Interviewer: How does a nanobody cover a site where oily side chains lie among charged ones? The target is a glyoxalase family protein from Limimaricola, and both chains are numbered sequentially.

Target sequence: MPVPIFRIFDEALARSFYIDFLGFRVKWEHRFAPGRPLYAEIARGGAVLHLTGHNGDASPGAAAYLPVEGLSAFRDALHAKRNPNARPDIETRPWGDEMIVIDPFSNRLRFCEER

Starting nanobody: QVQLVESGGGSVQAGGSLRLSCAASGSISSLNAMGWYRQAPGKQRELVAAIVNGGITLYADFVKGRFTISRDNAKNTVYLQMNSLKPEDTAVYYCKAYRVDPRAPDGASAYWGQGTQVTVSS

Predicted complex (target, then binder):
Amino acid sequence: MPVPIFRIFDEALARSFYIDFLGFRVKWEHRFAPGRPLYAEIARGGAVLHLTGHNGDASPGAAAYLPVEGLSAFRDALHAKRNPNARPDIETRPWGDEMIVIDPFSNRLRFCEER
Amino acid sequence: QVQLVESGGGSVQAGGSLRLSCAASGSISSLNAMGWYRQAPGKQRELVAAIVNGGITLYADFVKGRFTISRDNAKNTVYLQMNSLKPEDTAVYYCKAYRVDPRAPDGASAYWGQGTQVTVSS
């Protein structure tokens, strides 16, 4: 199973977005030396991503298609976080229902519950 | 280039409120995010709150609903409304903006203001 690698530019902002807002958990973190950029694996349900602060590991503005179960419940959990300007919504596609969320670094997460 | 000017800092009693402003000027189209960081004496700079392009607001855990970040697009200004202030909130507060920029050496350009002091007394 491929694991998408997303470029990040601010570790605190990435943690706030992926962990605190979206509800991913950190599987592991790595640095080659103190002060070097973070490389991390994060997961939520069946979705697994890598986040890299290393220049050259990934281009900014990538996208990932992320199959998910319980998309409506996930959307509702995001809306309950009282973020009035960040109310992602579900759109109907031929292959299922989809919710697109854009991270602080222009990466797109396409959460899809297939029919 | 992007210039950021903070204002609104000052001294306040515990339980009080302050509103910080960060006015952005220069080449400010397509900024990916603007936000606030703080640094207390002897501590590392830490995220307080940010607005991401598209409107998502993000907060550090220690904020616990006490602070609200907002943006006035007409004035290119980001605000941090700080309520229920505690002595632990005493710090220099810095505005930060950044832009994803494939042509930059690191893939993004970051800009910082000079900071504004917030002091909360018991």

Designer: It has to bury the oily groups while leaving the charges a partner or access to water. Here the binder's CDR2 lies against the target's helical Leu13, Phe17 and Phe21, while CDR3 covers loop residues Phe9 and Phe105 and pairs with Arg7 and Asp10. Every structure and binding outcome here comes from computation, not measurement.

Interviewer: What does Val52→Leu do in the binder's CDR2?

Designer: It is expected to enhance affinity, and it is carried forward. Valine touches the target's Pro104; leucine keeps that contact and reaches Phe17, probably filling spare room. The binder's Asn32 also gains a hydrogen bond to the Pro104 backbone.

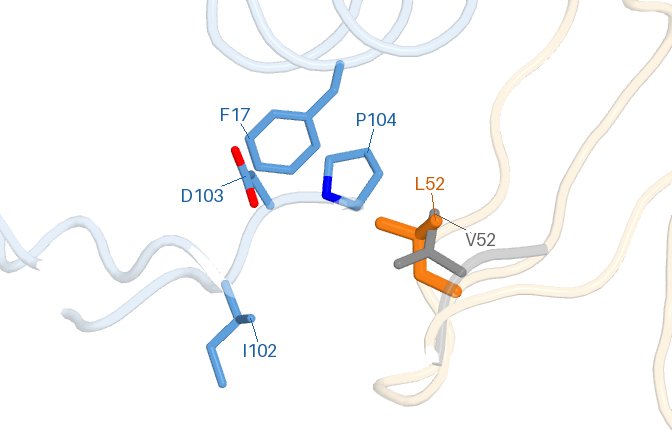
Val52→Leu near the target's Phe17 and Pro104, with the old side chain gray, the new one orange and target residues blue. Each close-up shows one of several predicted models, with close polar atoms joined by dashes; the text goes by what most predictions agree on, which may be fewer bonds.

Interviewer: And Leu58→His + Ala108→Tyr?

Designer: Computed binding goes down sharply. In CDR2, His58 keeps leucine's contacts with the target's Leu13, Ser16 and Phe17 and adds a hydrogen bond to Ser16. In CDR3, Tyr108 meets Phe9 as alanine does. However, the binder's Asn32 and Thr57 lose hydrogen bonds to Pro104 and Asn83. A polar ring may suit this oily helix poorly, but this mutant cannot separate the mutations.

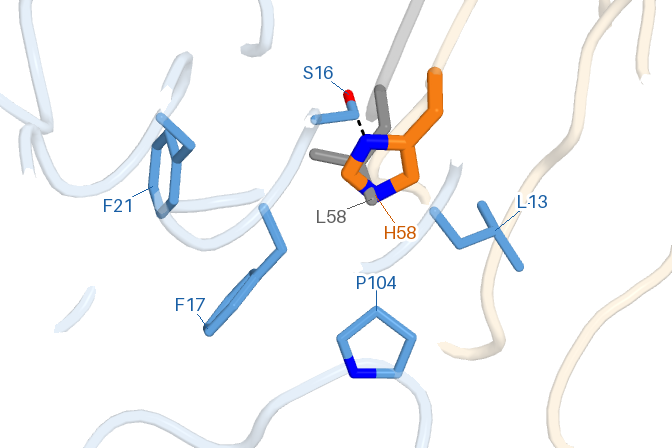
Leu58→His beside the target's Leu13, Ser16 and Phe17.

Interviewer: What about Ser109→Asp in CDR3?

Designer: It is predicted to be neutral. Neither side chain makes lasting contact with the target, so the new charge presumably faces water. Serine stays.

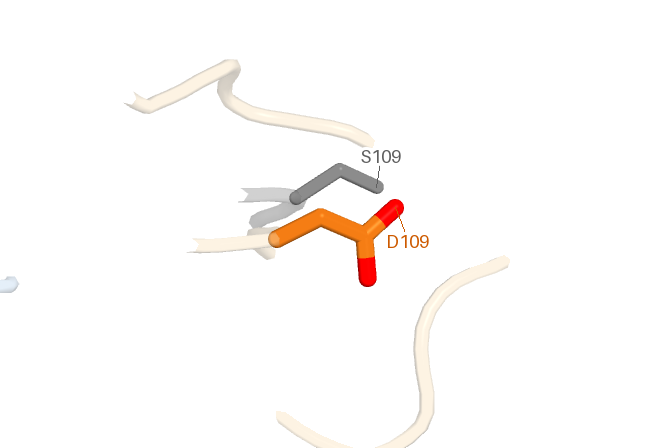
Ser109→Asp, with no target residue close enough to draw.

Interviewer: How does Asp106→Thr fare in the same loop?

Designer: Computed binding hardly moves, so it is not adopted. Threonine gives up the salt bridge to the target's Arg7 but preserves the backbone hydrogen bond to it. The charge pair seems to contribute little.

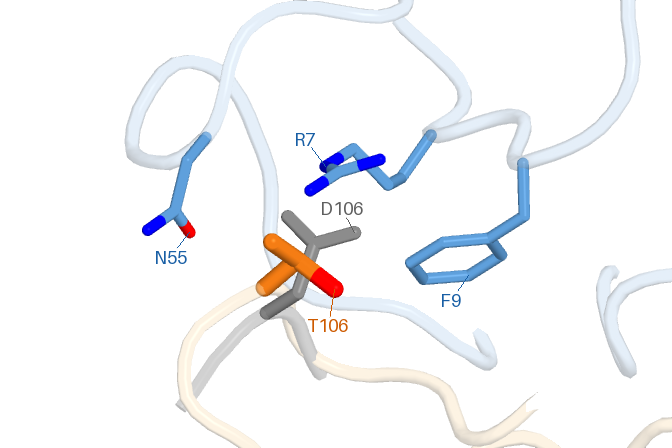
Asp106→Thr near the target's Arg7, Phe9 and Asn55.

Interviewer: What happens with Leu52→Phe?

Designer: The predicted effect is negative. The ring still meets the target's Phe17 and Pro104 and adds Asp103, while the binder's Asn53 gains backbone partners in Ile102 and Asp103. Yet Asn32 loses its bond to Pro104. The extra bulk may shift the loops into a poorer fit, so leucine remains.

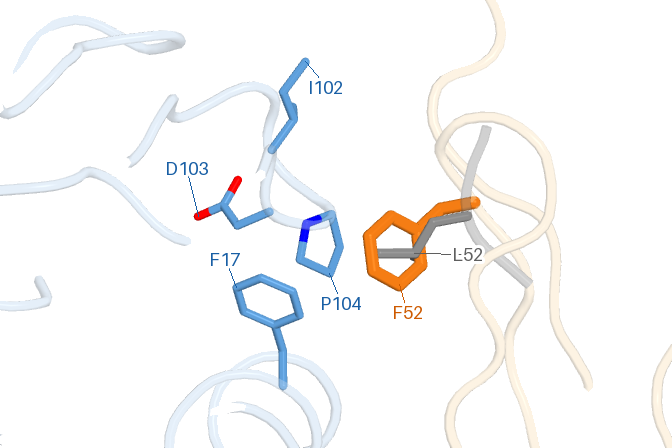
Leu52→Phe among the target's Phe17, Asp103 and Pro104.

Interviewer: And Pro105→Asn + Asp106→Gln in CDR3?

Designer: No real change in affinity is expected. Asn105 loses proline's backbone hydrogen bond to the target's Asn55, and Gln106 only grazes Arg7 and Phe9. Even the backbone bonds here look dispensable. Neither mutation is kept.

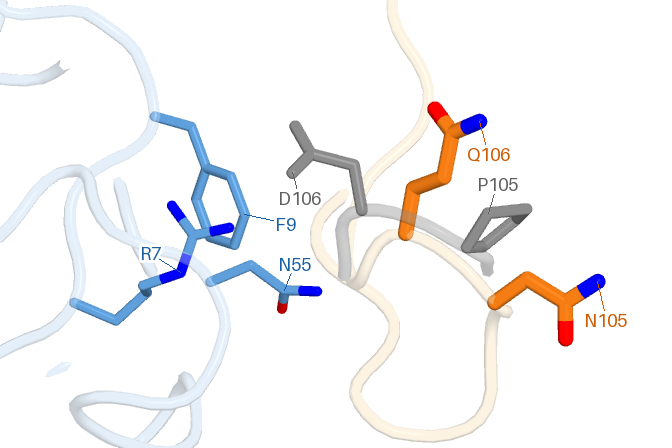
Pro105→Asn + Asp106→Gln near the target's Arg7, Phe9 and Asn55.

Interviewer: What does Asp106→Gly do?

Designer: This mutant is predicted to bind about as well as the best design so far, which stands. Glycine holds the backbone bond to the target's Arg7, while the salt bridge and the binder's Pro105 bond to Asn55 disappear. Apparently no side chain is needed here.

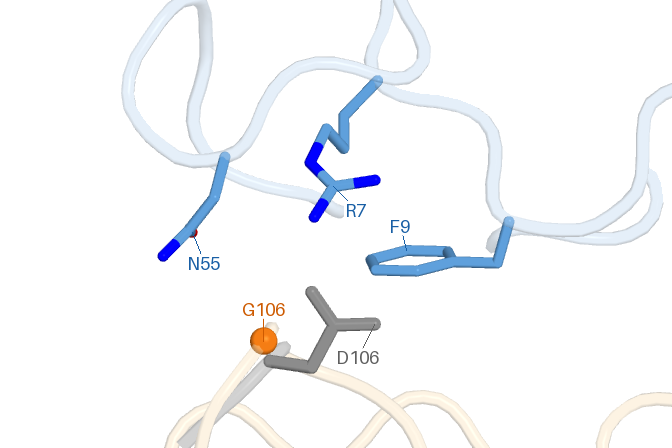
Asp106→Gly beside the target's Arg7, Phe9 and Asn55.

Interviewer: How about Tyr98→Leu + Ser109→Asp, both in CDR3?

Designer: The pair is expected to enhance affinity greatly, and both are carried forward. Tyrosine touches the target's Leu13 and Phe105 and hydrogen-bonds to the Pro104 backbone. Leucine instead nestles against Phe9 and Phe105. Asp109 still has no partner and is predicted to be neutral alone, so Leu98 probably deserves the credit. A compact, nonpolar side chain may seat better against these rings, even though the binder's Leu58 leaves Leu13 and Val100 leaves Pro60.

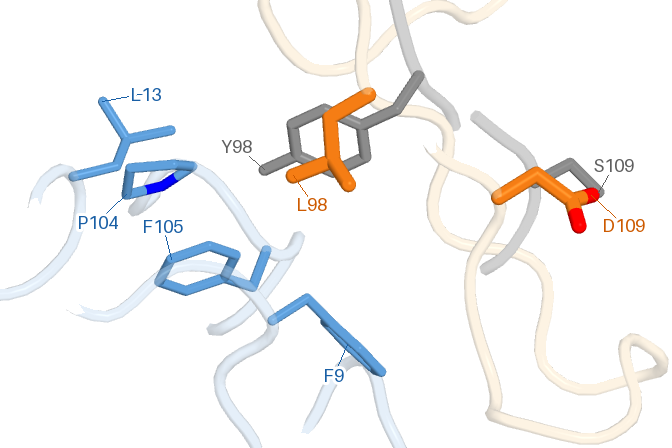
Tyr98→Leu + Ser109→Asp, with the target's Phe9, Leu13, Pro104 and Phe105.

Interviewer: From that design, what does Leu58→Ile do?

Designer: It is predicted to be deleterious and is dropped. Leucine now spans the target's Ser16, Phe17 and Phe21, whereas isoleucine misses Phe21. They are isomers, so shape is the likely issue: isoleucine branches closer to the backbone.

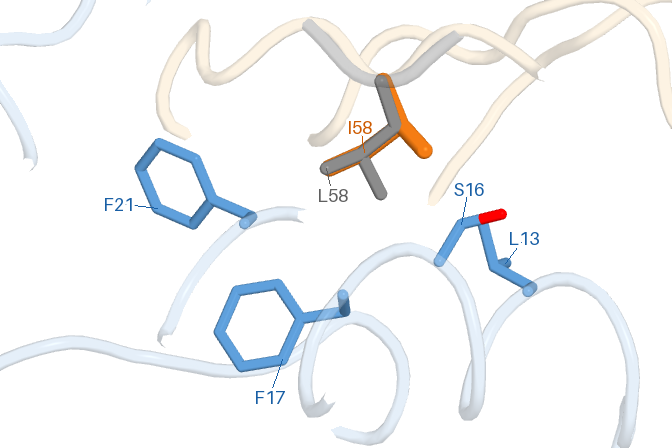
Leu58→Ile beside the target's Ser16, Phe17 and Phe21.

Interviewer: And Leu58→Val + Lys96→Asn?

Designer: Computed binding goes down. Valine also falls short of the target's Phe21, and Asn96 in CDR3 forfeits lysine's salt bridge with Asp10. New hydrogen bonds from the binder's Thr57 and Thr68 to Arg82 do not compensate. Either loss could matter, and both original residues stay.

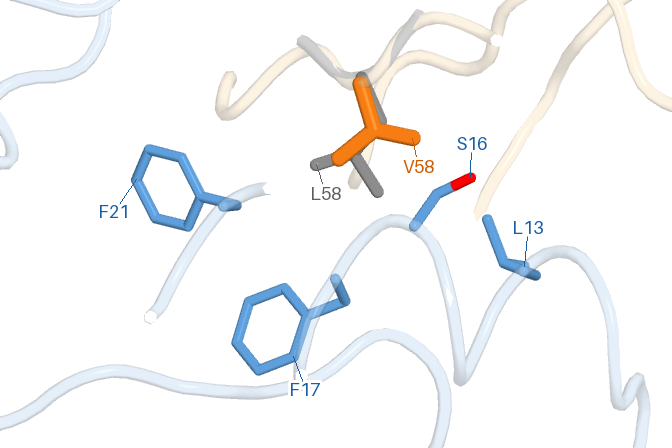
Leu58→Val near the target's Ser16, Phe17 and Phe21.

Interviewer: What comes of Leu98→Phe + Asp106→Leu?

Designer: Together they are expected to reduce affinity, so neither is kept. Phe98 touches the target's Leu13, Pro104 and Phe105 but lets go of Phe9, much like tyrosine. Leu106 retains the backbone bond to Arg7. Since position 106 tolerates other mutations, the ring is the likelier cause, though it is not isolated.

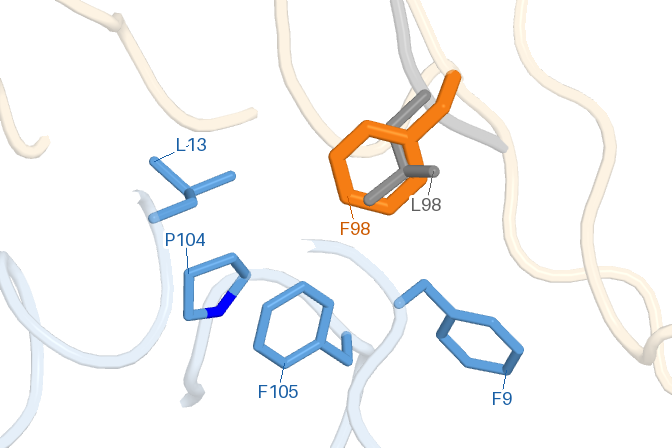
Leu98→Phe among the target's Phe9, Leu13, Pro104 and Phe105.

Interviewer: And Val100→Trp + Pro102→Tyr, further along CDR3?

Designer: The predicted effect is strongly negative. Valine touches the target's Phe9 and Phe105; tryptophan keeps Phe9 but trades Phe105 for Pro60 and Ser106. Tyr102 loses proline's faint contact with Pro60, and the binder's Asn32 loses its bond to Pro104. Crowding by tryptophan or a loop loosened without proline could be responsible. Both are discarded.

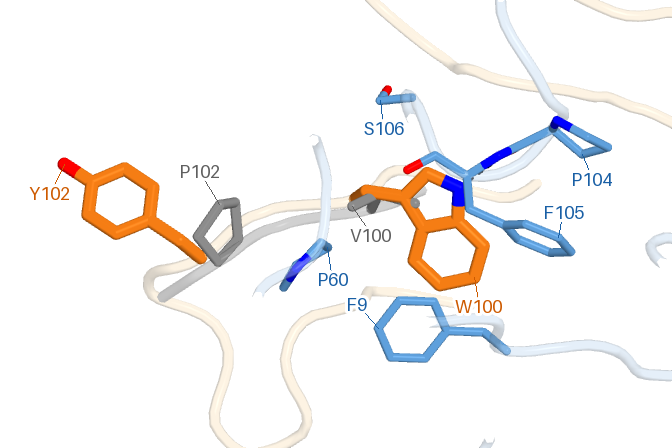
Val100→Trp + Pro102→Tyr near the target's Phe9, Pro60, Phe105 and Ser106.

Interviewer: What does Ala50→Leu do in CDR2?

Designer: It is predicted to be deleterious. Alanine only brushes the target's Leu13 and leucine rests firmly on it, but the binder's Leu98 loses Phe9. The added bulk may disturb a more valuable contact, so alanine stays.

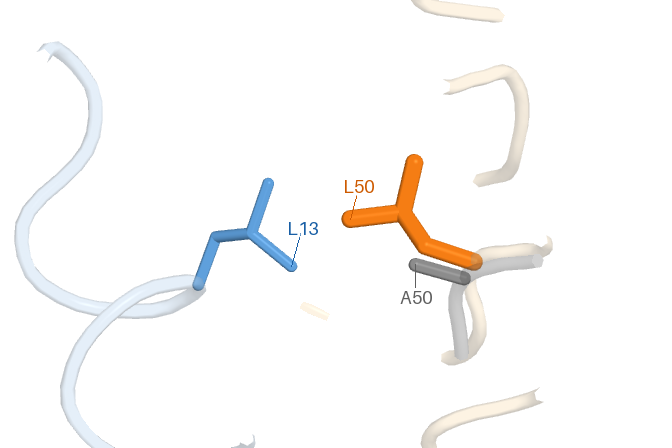
Ala50→Leu next to the target's Leu13.

Interviewer: How does Leu52→Phe + Ala108→Tyr compare?

Designer: Computed binding falls, and the best design so far stands. Phe52 again adds the target's Asp103, with the binder's Asn53 gaining contacts and Asn32 losing its Pro104 bond. Tyr108 stays on Phe9. Phe52 could explain the decline by itself, which hints that histidine drives the steeper predicted fall in Leu58→His + Ala108→Tyr.

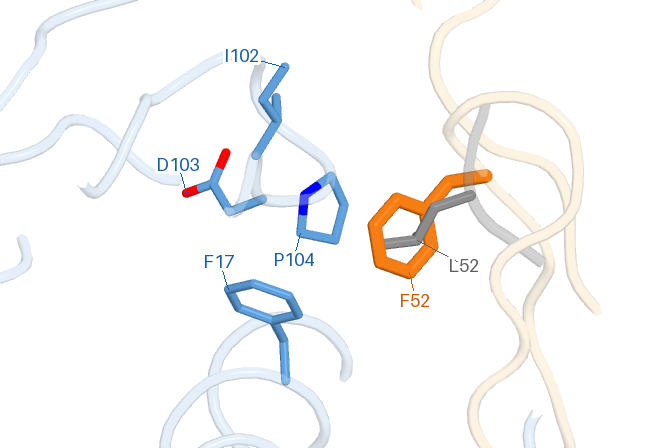
Leu52→Phe with the target's Phe17, Ile102, Asp103 and Pro104.

Interviewer: And Ala50→Leu + Asp106→Leu?

Designer: This mutant is expected to reduce affinity and is set aside. Leu50 again presses on the target's Leu13, and Leu106 keeps the backbone bond to Arg7. Leu50 is the likely cause, given its result alone, but Leu98 keeps Phe9 this time, so the contacts do not explain the loss.

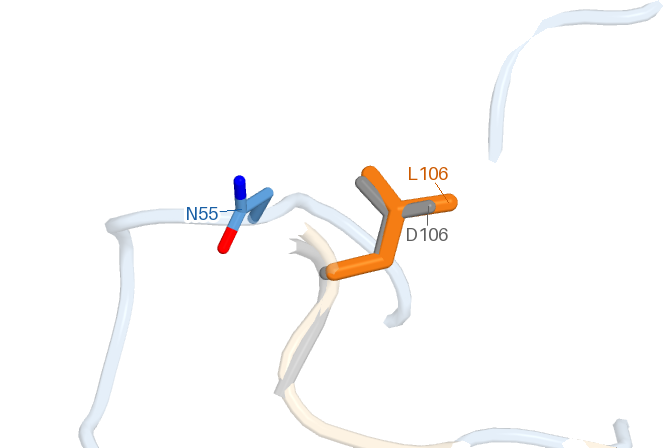
Asp106→Leu near the target's Asn55.

Interviewer: What about Pro105→Gly?

Designer: The predicted effect is neutral, and proline stays. Glycine loses the backbone bond to the target's Asn55 and only skims Pro60. The binder's Val100 and Pro102 settle against Pro60, and Val100 gains a backbone bond to Ser106, while Leu98 leaves Phe9. These shifts may cancel out.

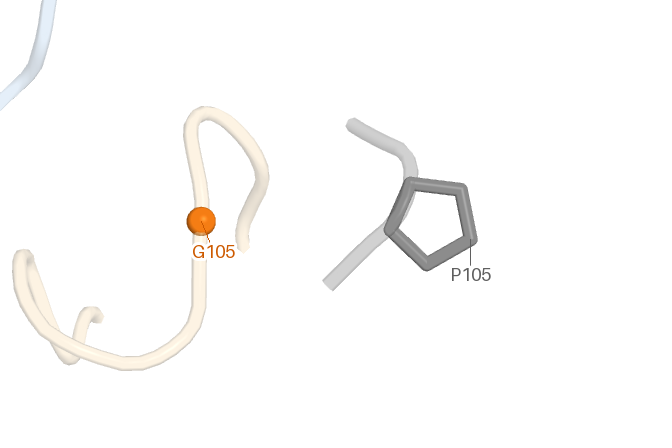
Pro105→Gly, with the old binder laid onto the new pose and no target residue close enough to draw.

Interviewer: Which design comes out best overall?

Designer: The one carrying Val52→Leu + Tyr98→Leu + Ser109→Asp. It is expected to bind far better than the starting nanobody, and its interface is modelled with confidence.

Final sequence: QVQLVESGGGSVQAGGSLRLSCAASGSISSLNAMGWYRQAPGKQRELVAAILNGGITLYADFVKGRFTISRDNAKNTVYLQMNSLKPEDTAVYYCKALRVDPRAPDGADAYWGQGTQVTVSS

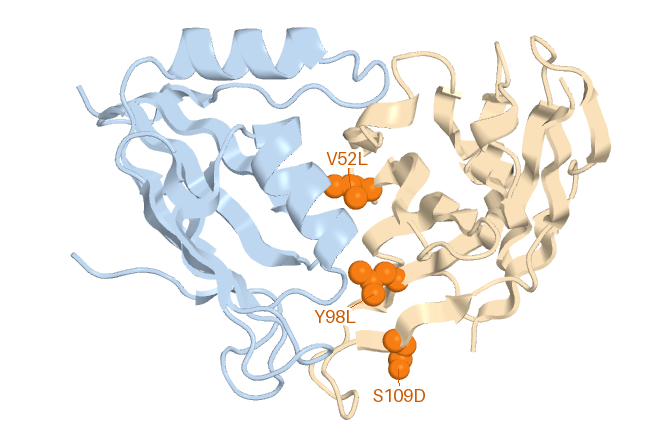
The whole final complex, with the target pale blue, the binder pale orange and side chains that differ from the start as orange spheres.

Interviewer: So what does this target want from a binder?

Designer: The predictions favor modest aliphatic side chains fitted against its aromatic rings. That means leucine at binder position 52 for Phe17 and Pro104, at 58 for Phe17 and Phe21, and at 98 for Phe9 and Phe105, with Val100 alongside and a small residue at 50. The favored design also keeps the binder's Lys96 and Tyr37 on Asp10, Asn32 on Pro104 and Ser106, and Thr57 on Asn83, though none is tested alone. Binder positions 105, 106 and 109 look permissive.

The predictions argue against rings at 52 and 98, branching near the backbone at 58, extra bulk at 50 and, less certainly, histidine at 58 or tryptophan at 100. At this site, they favor a close-fitting shape over a larger side chain or an extra hydrogen bond.